The target is the bacterial ribonuclease VapC: MSMVVDCSIVIRLLAARREDDLLRRRLARRVHAPALVDAEVSSVVRGLSITSKPGVRITPERAERMLVRYQALRITRHAMAPLQSRAYALRNNFTAYDAMYVALAEALDLPLLTDDAKFAKAVGHNARIIHYPRDE

The starting nanobody, numbered sequentially rather than by an antibody scheme: QVQLVESGGGLVQPGGSLRLSCAASGRGVNKIVLNWVRQPPGKGLEWVSGINSDGNITTYADSVEGRFTIIRDNDKKMVYLQMTSLKTEDTAVYYCARTDRKKGKFYYEGQGTQVTVSS

Here is the predicted structure of the unmutated complex.
């Protein structure tokens, strides 16, 4: 079964840590995301490159490798216009950005895989949330 | 209770076309995601395509993408699978199905419709 993935999961795949080996195998198949995911991944990689937090900053060479790896992922990107009405209906529980992922998961009847607790805690939606690594 | 009944299968040559129909009935049938799944001879069930309740978001297995089109008509309570460029490996019994979210499996009750692609 395929899944919808959010930016948090994609970043784990790009970091390529050994603890996520099973995640990488599970997601070697095609996954789904709103097209917004491209901008979010770019934003995270930028933040990692310019942060002043000790031990967090990545080199430009590592950022380039992460983006090359990203381009190799088999992601079916979905236009967001068909999701707008449902995302607006979720406005009291999610930002519009997060609601796109929830609305897509509902529309495809697929689970949303995330490591972000905000999705697992949220109510008022019909998406099945898999909270990685806790629910794996 | 949702009921799903398949029709439109047949014998067709490689490269041919065929359209399958799924008559859907019961309460809430226009509010669920519907799927085509297939069972090739001697093999397990394989997901083929899905369509959301509004009919505006579609998904396809890699093996059929570009060749098959799923279509939904909620007014007539019909789901179709338009198949083109058929291959011998498309030979299977095709079922119209919904998801059983608790079991993580497809639920179908129909007899299915046989598609045979052979010279």
């Amino acid at each position: 079964m395929s899944m919808v993935v959010d930016c948090s999961i994609v970043i784990r795949l790009l970091a390529a840590r050994r603890e996520d080996d099973l995640l990488r195998r599970r997601l070697a198949r095609r996954v789904h995301a709103p097209a917004l995911v491209d901008a979010e991944v770019s934003s995270v990689v930028r933040g990692l490159s310019i942060t002043s937090k000790p031990g967090v900053r990545i080199t430009p060479e590592r950022a380039e490798r992460m983006l090359v790896r990203y381009q190799a992922l088999r992601i079916t990107r979905h236009a967001m216009a068909p999701l707008q009405s449902r995302a607006y209906a979720l406005r009291n529980n999610f930002t519009a950005y997060d609601a796109m992922y929830v609305a897509l998961a509902e529309a495809l009847d697929l689970p949303l895989l995330t490591d972000d607790a905000k999705f697992a805690k949220a109510v008022g939606h019909n998406a099945r949330i898999i909270h990685y690594p806790r629910d794996e | 209770q949702v009921q799903l009944v398949e029709s439109g299968g047949g014998l067709v040559q490689p490269g041919g076309s065929l359209r399958l129909s799924c008559a859907a009935s019961g309460r809430g049938v226009n509010k669920i995601v519907l799927n085509w799944v297939r069972q090739p001879p001697g093999k397990g069930l394989e997901w083929v395509s899905g369509i959301n309740s509004d009919g505006n978001i579609t998904t396809y297995a890699d093996s059929v993408e570009g060749r098959f089109t799923i279509i939904r008509d909620n007014d007539k309570k019909m789901v179709y699978l338009q198949m083109t460029s058929l291959k011998t490996e498309d030979t299977a019994v095709y079922y119209c199905a919904r998801t059983d979210r608790k079991k993580g499996k497809f639920y179908y009750e129909g007899q299915g419709t046989q598609v045979t692609v052979s010279s």

Every structure and outcome here is a model's prediction, not an experimental result.

## Mutant 1

With binder Asn56 changed to Gln and Arg101 to Tyr, the predicted interaction is greatly weakened. In the starting design, Asn56 only grazes target Pro82, while Arg101 forms a salt bridge with target Asp109 and a hydrogen bond to the target's Asn126 backbone. The mutant has no reliable pose. Losing the charge pair is the likelier cause, but the substitutions are confounded.

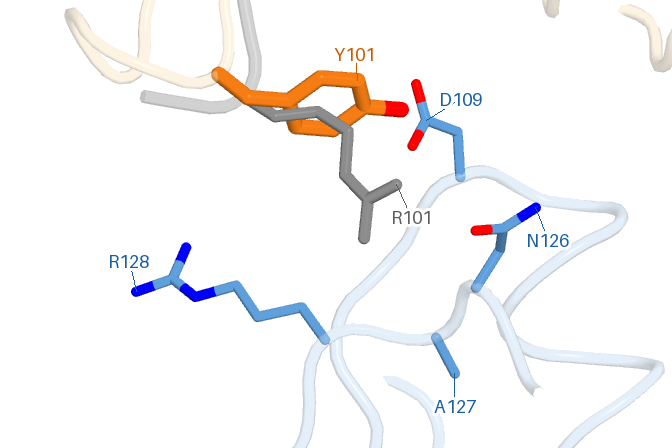
Arg101 to Tyr on the earlier pose, with the old side chain gray, the new one orange, and target Asp109, Asn126 and Arg128 blue. Dashes in these pictures mark polar contacts in a single prediction; the description keeps to bonds found in a majority of the models.

## Mutant 2

For Asn56 to Asp plus Phe106 to Leu, predicted affinity falls far below the running best, still the starting design. Binder Phe106 rests against target Met1, which a smaller leucine may cover less well, while Asp56 adds charge near the target's nonpolar Pro82. Without a trustworthy pose, either could be responsible.

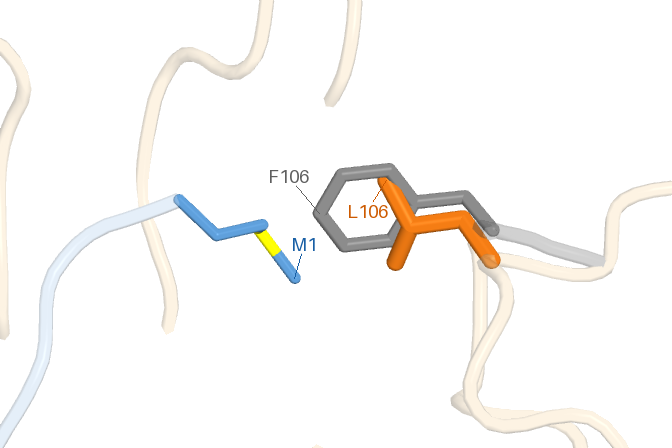
Phe106 to Leu, laid onto the earlier pose beside target Met1.

## Mutant 3

The binder is changed by Val33 to Ser, and predicted binding is severely impaired. Valine sits against target Asp109, whereas the serine mutant cannot be placed with confidence. This spot seems to need nonpolar bulk, even beside a charged residue.

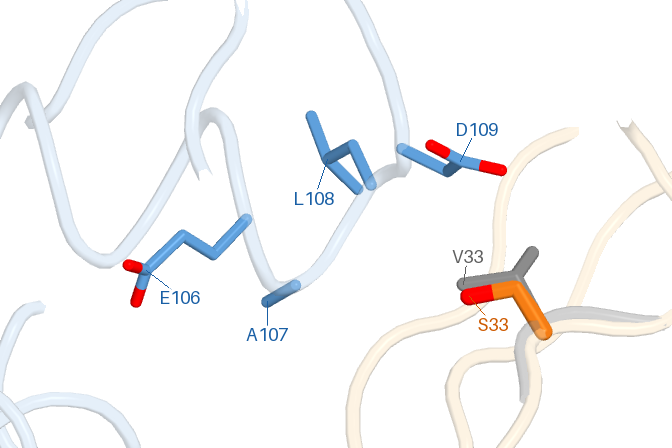
Val33 to Ser on the earlier pose, near target Leu108 and Asp109.

## Mutant 4

Relative to the running best, Asn52 to Trp with Arg101 to Asn makes a much poorer predicted binder. No dependable pose emerges. Tryptophan may be too large where Asn52 meets target Ala107, and a short, neutral Asn101 cannot reproduce the salt bridge to target Asp109.

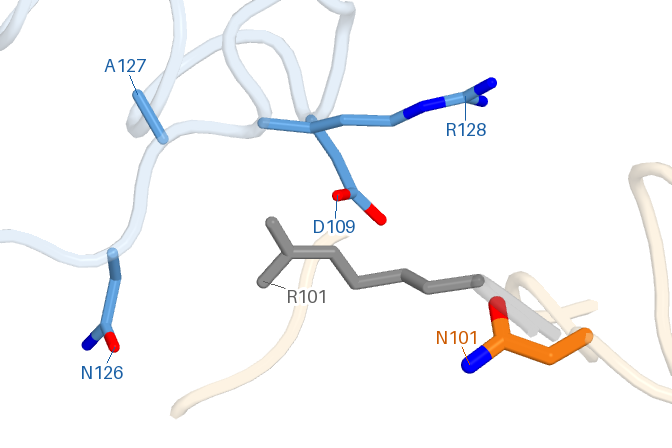
Arg101 to Asn on the earlier pose, near target Asp109, Asn126 and Arg128.

## Mutant 5

In the mutant combining Asn52 to Val and Ile57 to Tyr, the modelled interaction is much weaker. The original residues touch target Ala107 and Pro82 respectively, both in helices. Branching at 52 or a large ring at 57 might fit these surfaces badly, but the pose is too uncertain to tell.

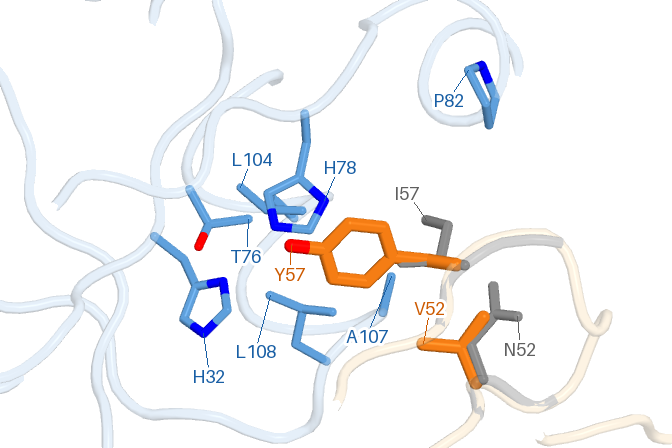
Asn52 to Val and Ile57 to Tyr on the earlier pose, near target Pro82, Ala107 and Leu108.

## Mutant 6

With Gly104 to Asn, predicted affinity improves over the running best. Glycine makes no steady target contact, while asparagine hydrogen-bonds to Arg128 in a target loop. A neutral amide can accept a hydrogen bond from arginine, which plausibly explains the gain. Asn104 is carried forward.

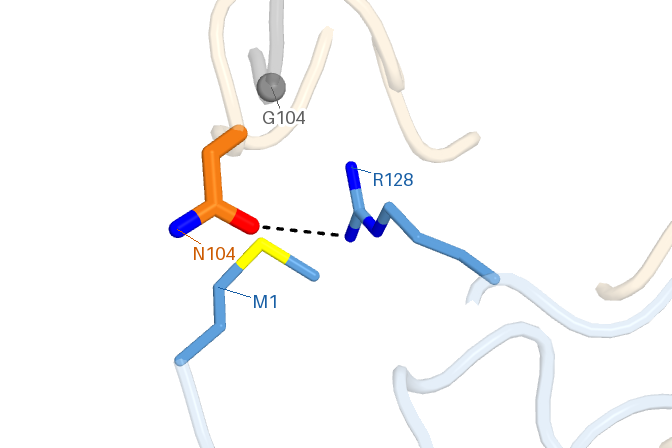
Gly104 to Asn, with target Met1 and Arg128.

## Mutant 7

The binder takes Val33 to Leu and Arg101 to His, and a large loss of predicted binding follows. In the running best, Val33 lies against target Leu108 and Asp109, and Arg101 engages target Asp109, Asn126 and Arg128. The mutant finds no convincing pose. Histidine is shorter than arginine and mostly neutral, and leucine may crowd valine's space.

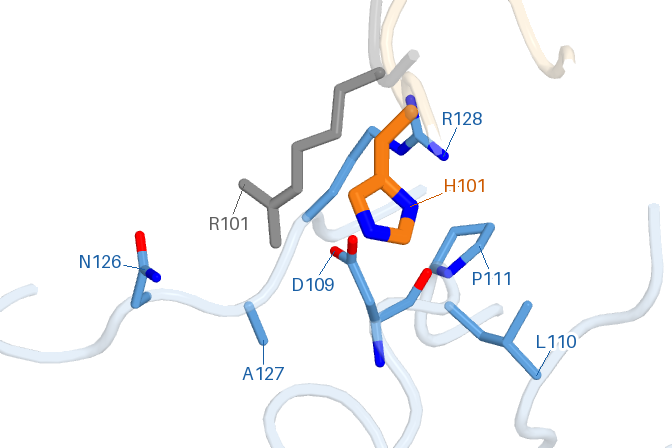
Arg101 to His on the earlier pose, near target Asp109, Asn126 and Arg128.

## Mutant 8

Relative to the running best, Thr59 to Leu makes a roughly equivalent predicted binder. The pose shifts, however, and position 59 leaves target His32 for the nonpolar Pro82, Ala107 and Leu108. Binder Trp47 settles onto target His32, Thr76 and His78. Meanwhile, binder Ile57 loses target Pro82, and binder Asp62 loses its salt bridges to target Arg30 and Arg74. The gains and losses appear to cancel, and the substitution is not kept.

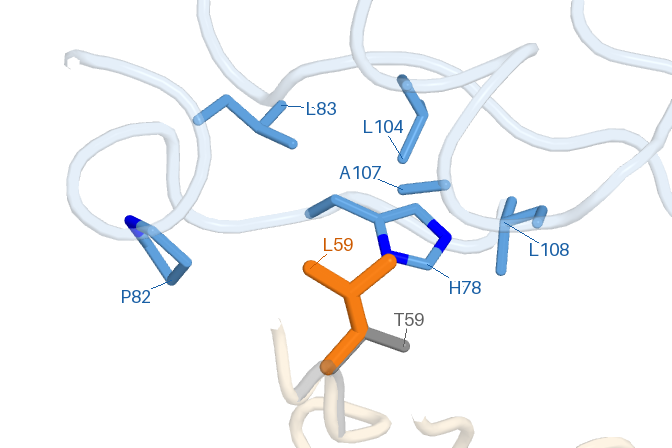
Thr59 to Leu, with the old binder laid onto the new pose near target Pro82, Ala107 and Leu108.

## Mutant 9

In the Lys105 to Ile mutant, the predicted interaction is weakened. Both side chains merely brush target Met1, so the contacts do not explain the drop. The running best retains lysine.

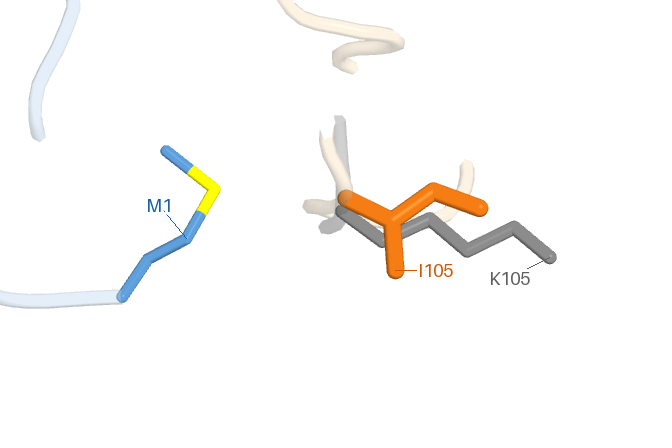
Lys105 to Ile, beside target Met1.

## Mutant 10

For Thr58 to Ala plus Thr99 to Asn, computed affinity rises above the running best. Position 58 has no steady target contact either way. Asn99 keeps threonine's contact with target Met1 and hydrogen-bonds to target Asp109, which Thr99 does in the starting design but not after Mutant 6. Elsewhere, the hydrogen bonds from binder Arg101 to target Asn126 and binder Asn104 to target Arg128 disappear. This pair alone cannot assign credit, and both substitutions are carried forward.

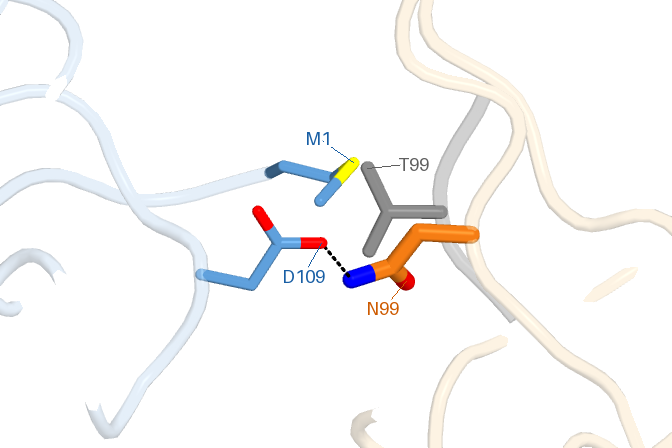
Thr99 to Asn, with target Met1 and Asp109.

## Mutant 11

The binder is changed by Thr59 to Val and Arg101 to Phe, and modelled binding suffers badly. There is no credible pose to inspect. Valine is about the size of the threonine touching target His32, so suspicion falls mainly on phenylalanine, which cannot form a salt bridge with target Asp109.

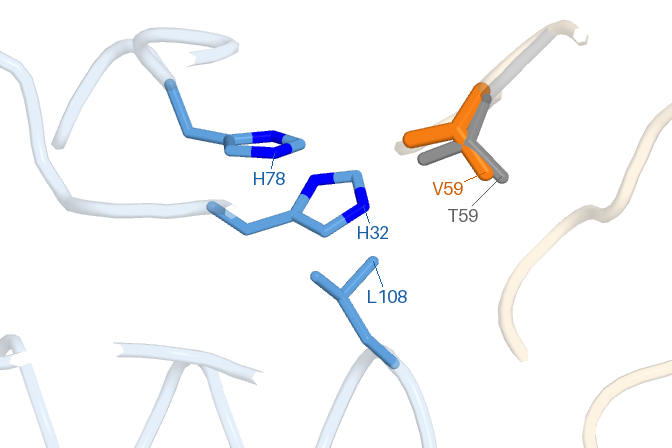
Thr59 to Val on the earlier pose, near target His32, His78 and Leu108.

## Mutant 12

Compared with the running best, Thr59 to Leu with Phe106 to Tyr gives a far poorer predicted binder. Here Leu59 stays on target His32 and adds Leu108, without the shift seen in Mutant 8. Tyr106 loses phenylalanine's faint contact with target Met1. These small changes do not account for so large a drop.

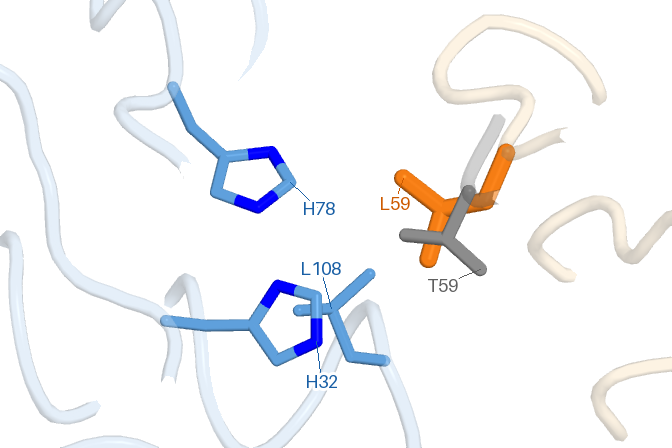
Thr59 to Leu, with target His32, His78 and Leu108.

## Mutant 13

In the Asn99 to Thr reversion, the computed interaction is weakened. Threonine still hydrogen-bonds to target Asp109, and binder Arg101 regains the target's Asn126 backbone, but position 99 loses target Met1. Because Ala58 remains, this isolates a benefit of Asn99, which stays. Its advantage may lie in reaching target Met1 and Asp109 at once.

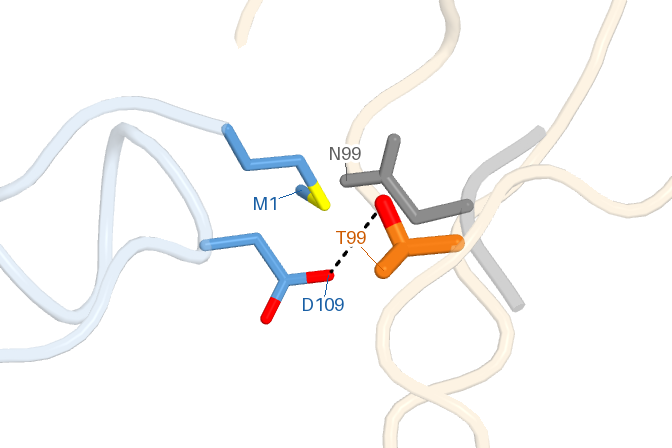
Asn99 to Thr, with target Met1 and Asp109.

## Mutant 14

With Thr59 to Leu and Lys105 to Glu, expected affinity improves over the running best. The pose shifts, moving Leu59 from target His32 to Pro82 and Leu108. As in Mutant 8, binder Trp47 gains target His32, Thr76 and His78, while the binder gives up its Ile57 contact and Asp62 salt bridges.

Glu105 lightly touches target Arg29, where lysine has no steady partner. A better charge match could tip the balance, but the contact is marginal, and binder positions 58 and 99 also differ from Mutant 8. Both substitutions join the running best.

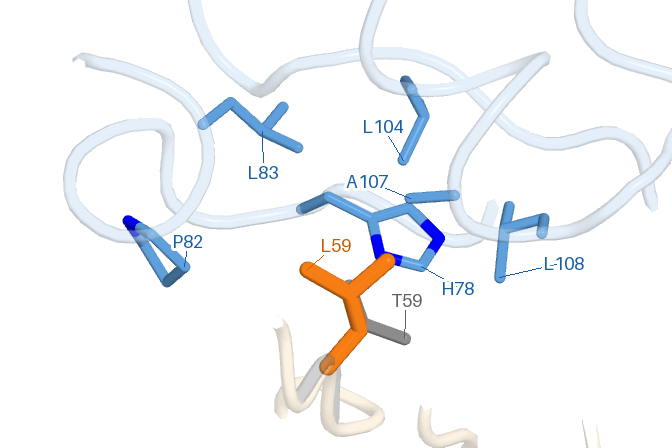
Thr59 to Leu, with the old binder laid onto the new pose near target His78, Pro82 and Leu108.

## Mutant 15

The binder receives Arg101 to Tyr alone, and predicted binding is sharply impaired. Arginine pairs with target Asp109 and lies along target Arg128 despite their like charges. Tyrosine leaves no reliable pose. With no second substitution to blame, this is the clearest sign that Arg101 matters, probably through its salt bridge.

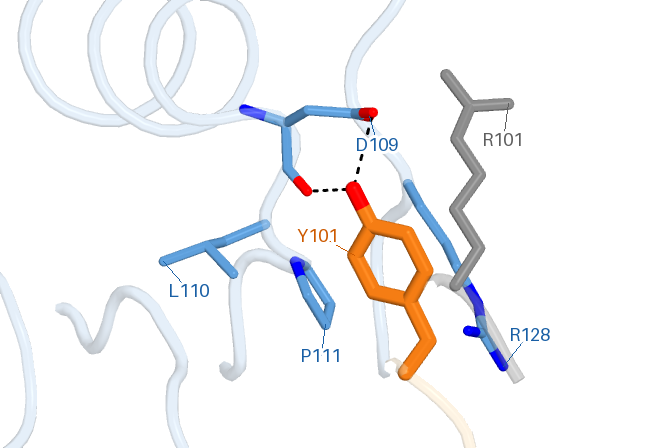
Arg101 to Tyr, with target Asp109, Pro111 and Arg128.

## Mutant 16

Relative to the running best, Phe106 to Tyr makes a better predicted binder. Phenylalanine only skims target Ser2, whereas tyrosine sits against it, and a hydroxyl-bearing ring may suit this polar spot. Tyr106 is kept. Mutant 12 differs only in having Lys105 and fares very badly, which suggests that the Leu59 and Tyr106 combination depends on Glu105, perhaps through the shifted pose.

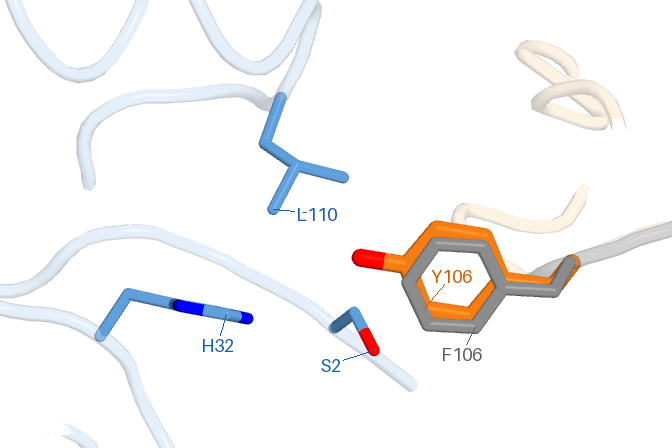
Phe106 to Tyr, with target Ser2, His32 and Leu110.

## Mutant 17

In the Tyr106 to Gln mutant, the predicted interaction is weakened. Glutamine makes only glancing contact with target Ser2 and Arg30. Polarity alone apparently cannot replace the ring's broad surface against Ser2, so tyrosine stays.

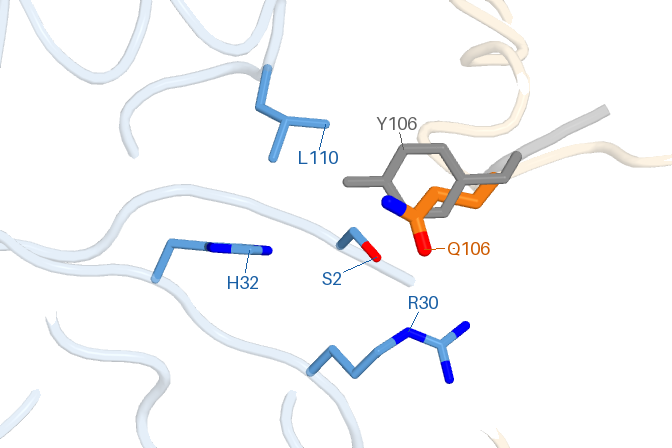
Tyr106 to Gln, with target Ser2, Arg30, His32 and Leu110.

## What this target wants

The best design overall is Mutant 16, predicted to bind far better than the start: QVQLVESGGGLVQPGGSLRLSCAASGRGVNKIVLNWVRQPPGKGLEWVSGINSDGNIALYADSVEGRFTIIRDNDKKMVYLQMTSLKTEDTAVYYCARNDRKKNEYYYEGQGTQVTVSS

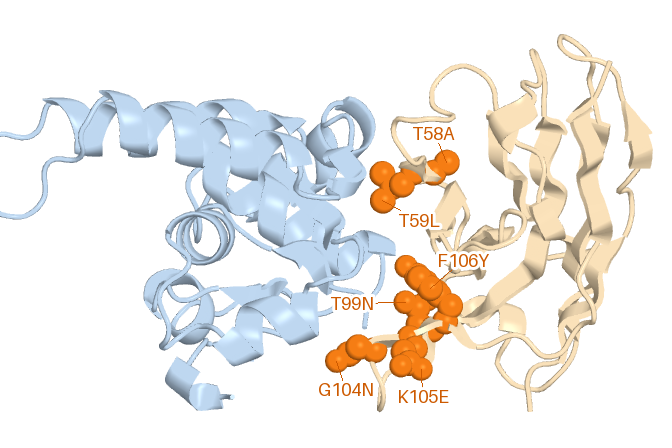
The final complex, with the target pale blue, the binder pale orange and the side chains that differ from the start as orange spheres.

The predictions favor a binder organized around target Leu108 and Asp109. Binder position 101 needs arginine's long, positive side chain to pair with Asp109, and position 33 suits a compact, nonpolar valine against both residues. Asparagine is preferred at 99, hydrogen-bonding to this same stretch. It is also preferred at 104, where it hydrogen-bonds to target Arg128, touches Pro111 and pairs backbone to backbone with Ser2.

In the favored pose, binder Leu59 covers target Ala107 and Leu108, while binder Trp47 spreads across target His32, Thr76, His78 and Leu108. Binder Tyr106 supplies a ring against target Ser2. Leu59 and Tyr106 are favored only alongside Glu105, so treat them as a set. Binder Ala58 has no demonstrated role of its own.

The predictions argue against replacing Arg101, putting serine at 33 or isoleucine at 105, and trading the ring at 106 for glutamine. Substitutions at binder positions 52, 56 and 57 appear only in poorly ranked pairs, so their individual effects remain unknown.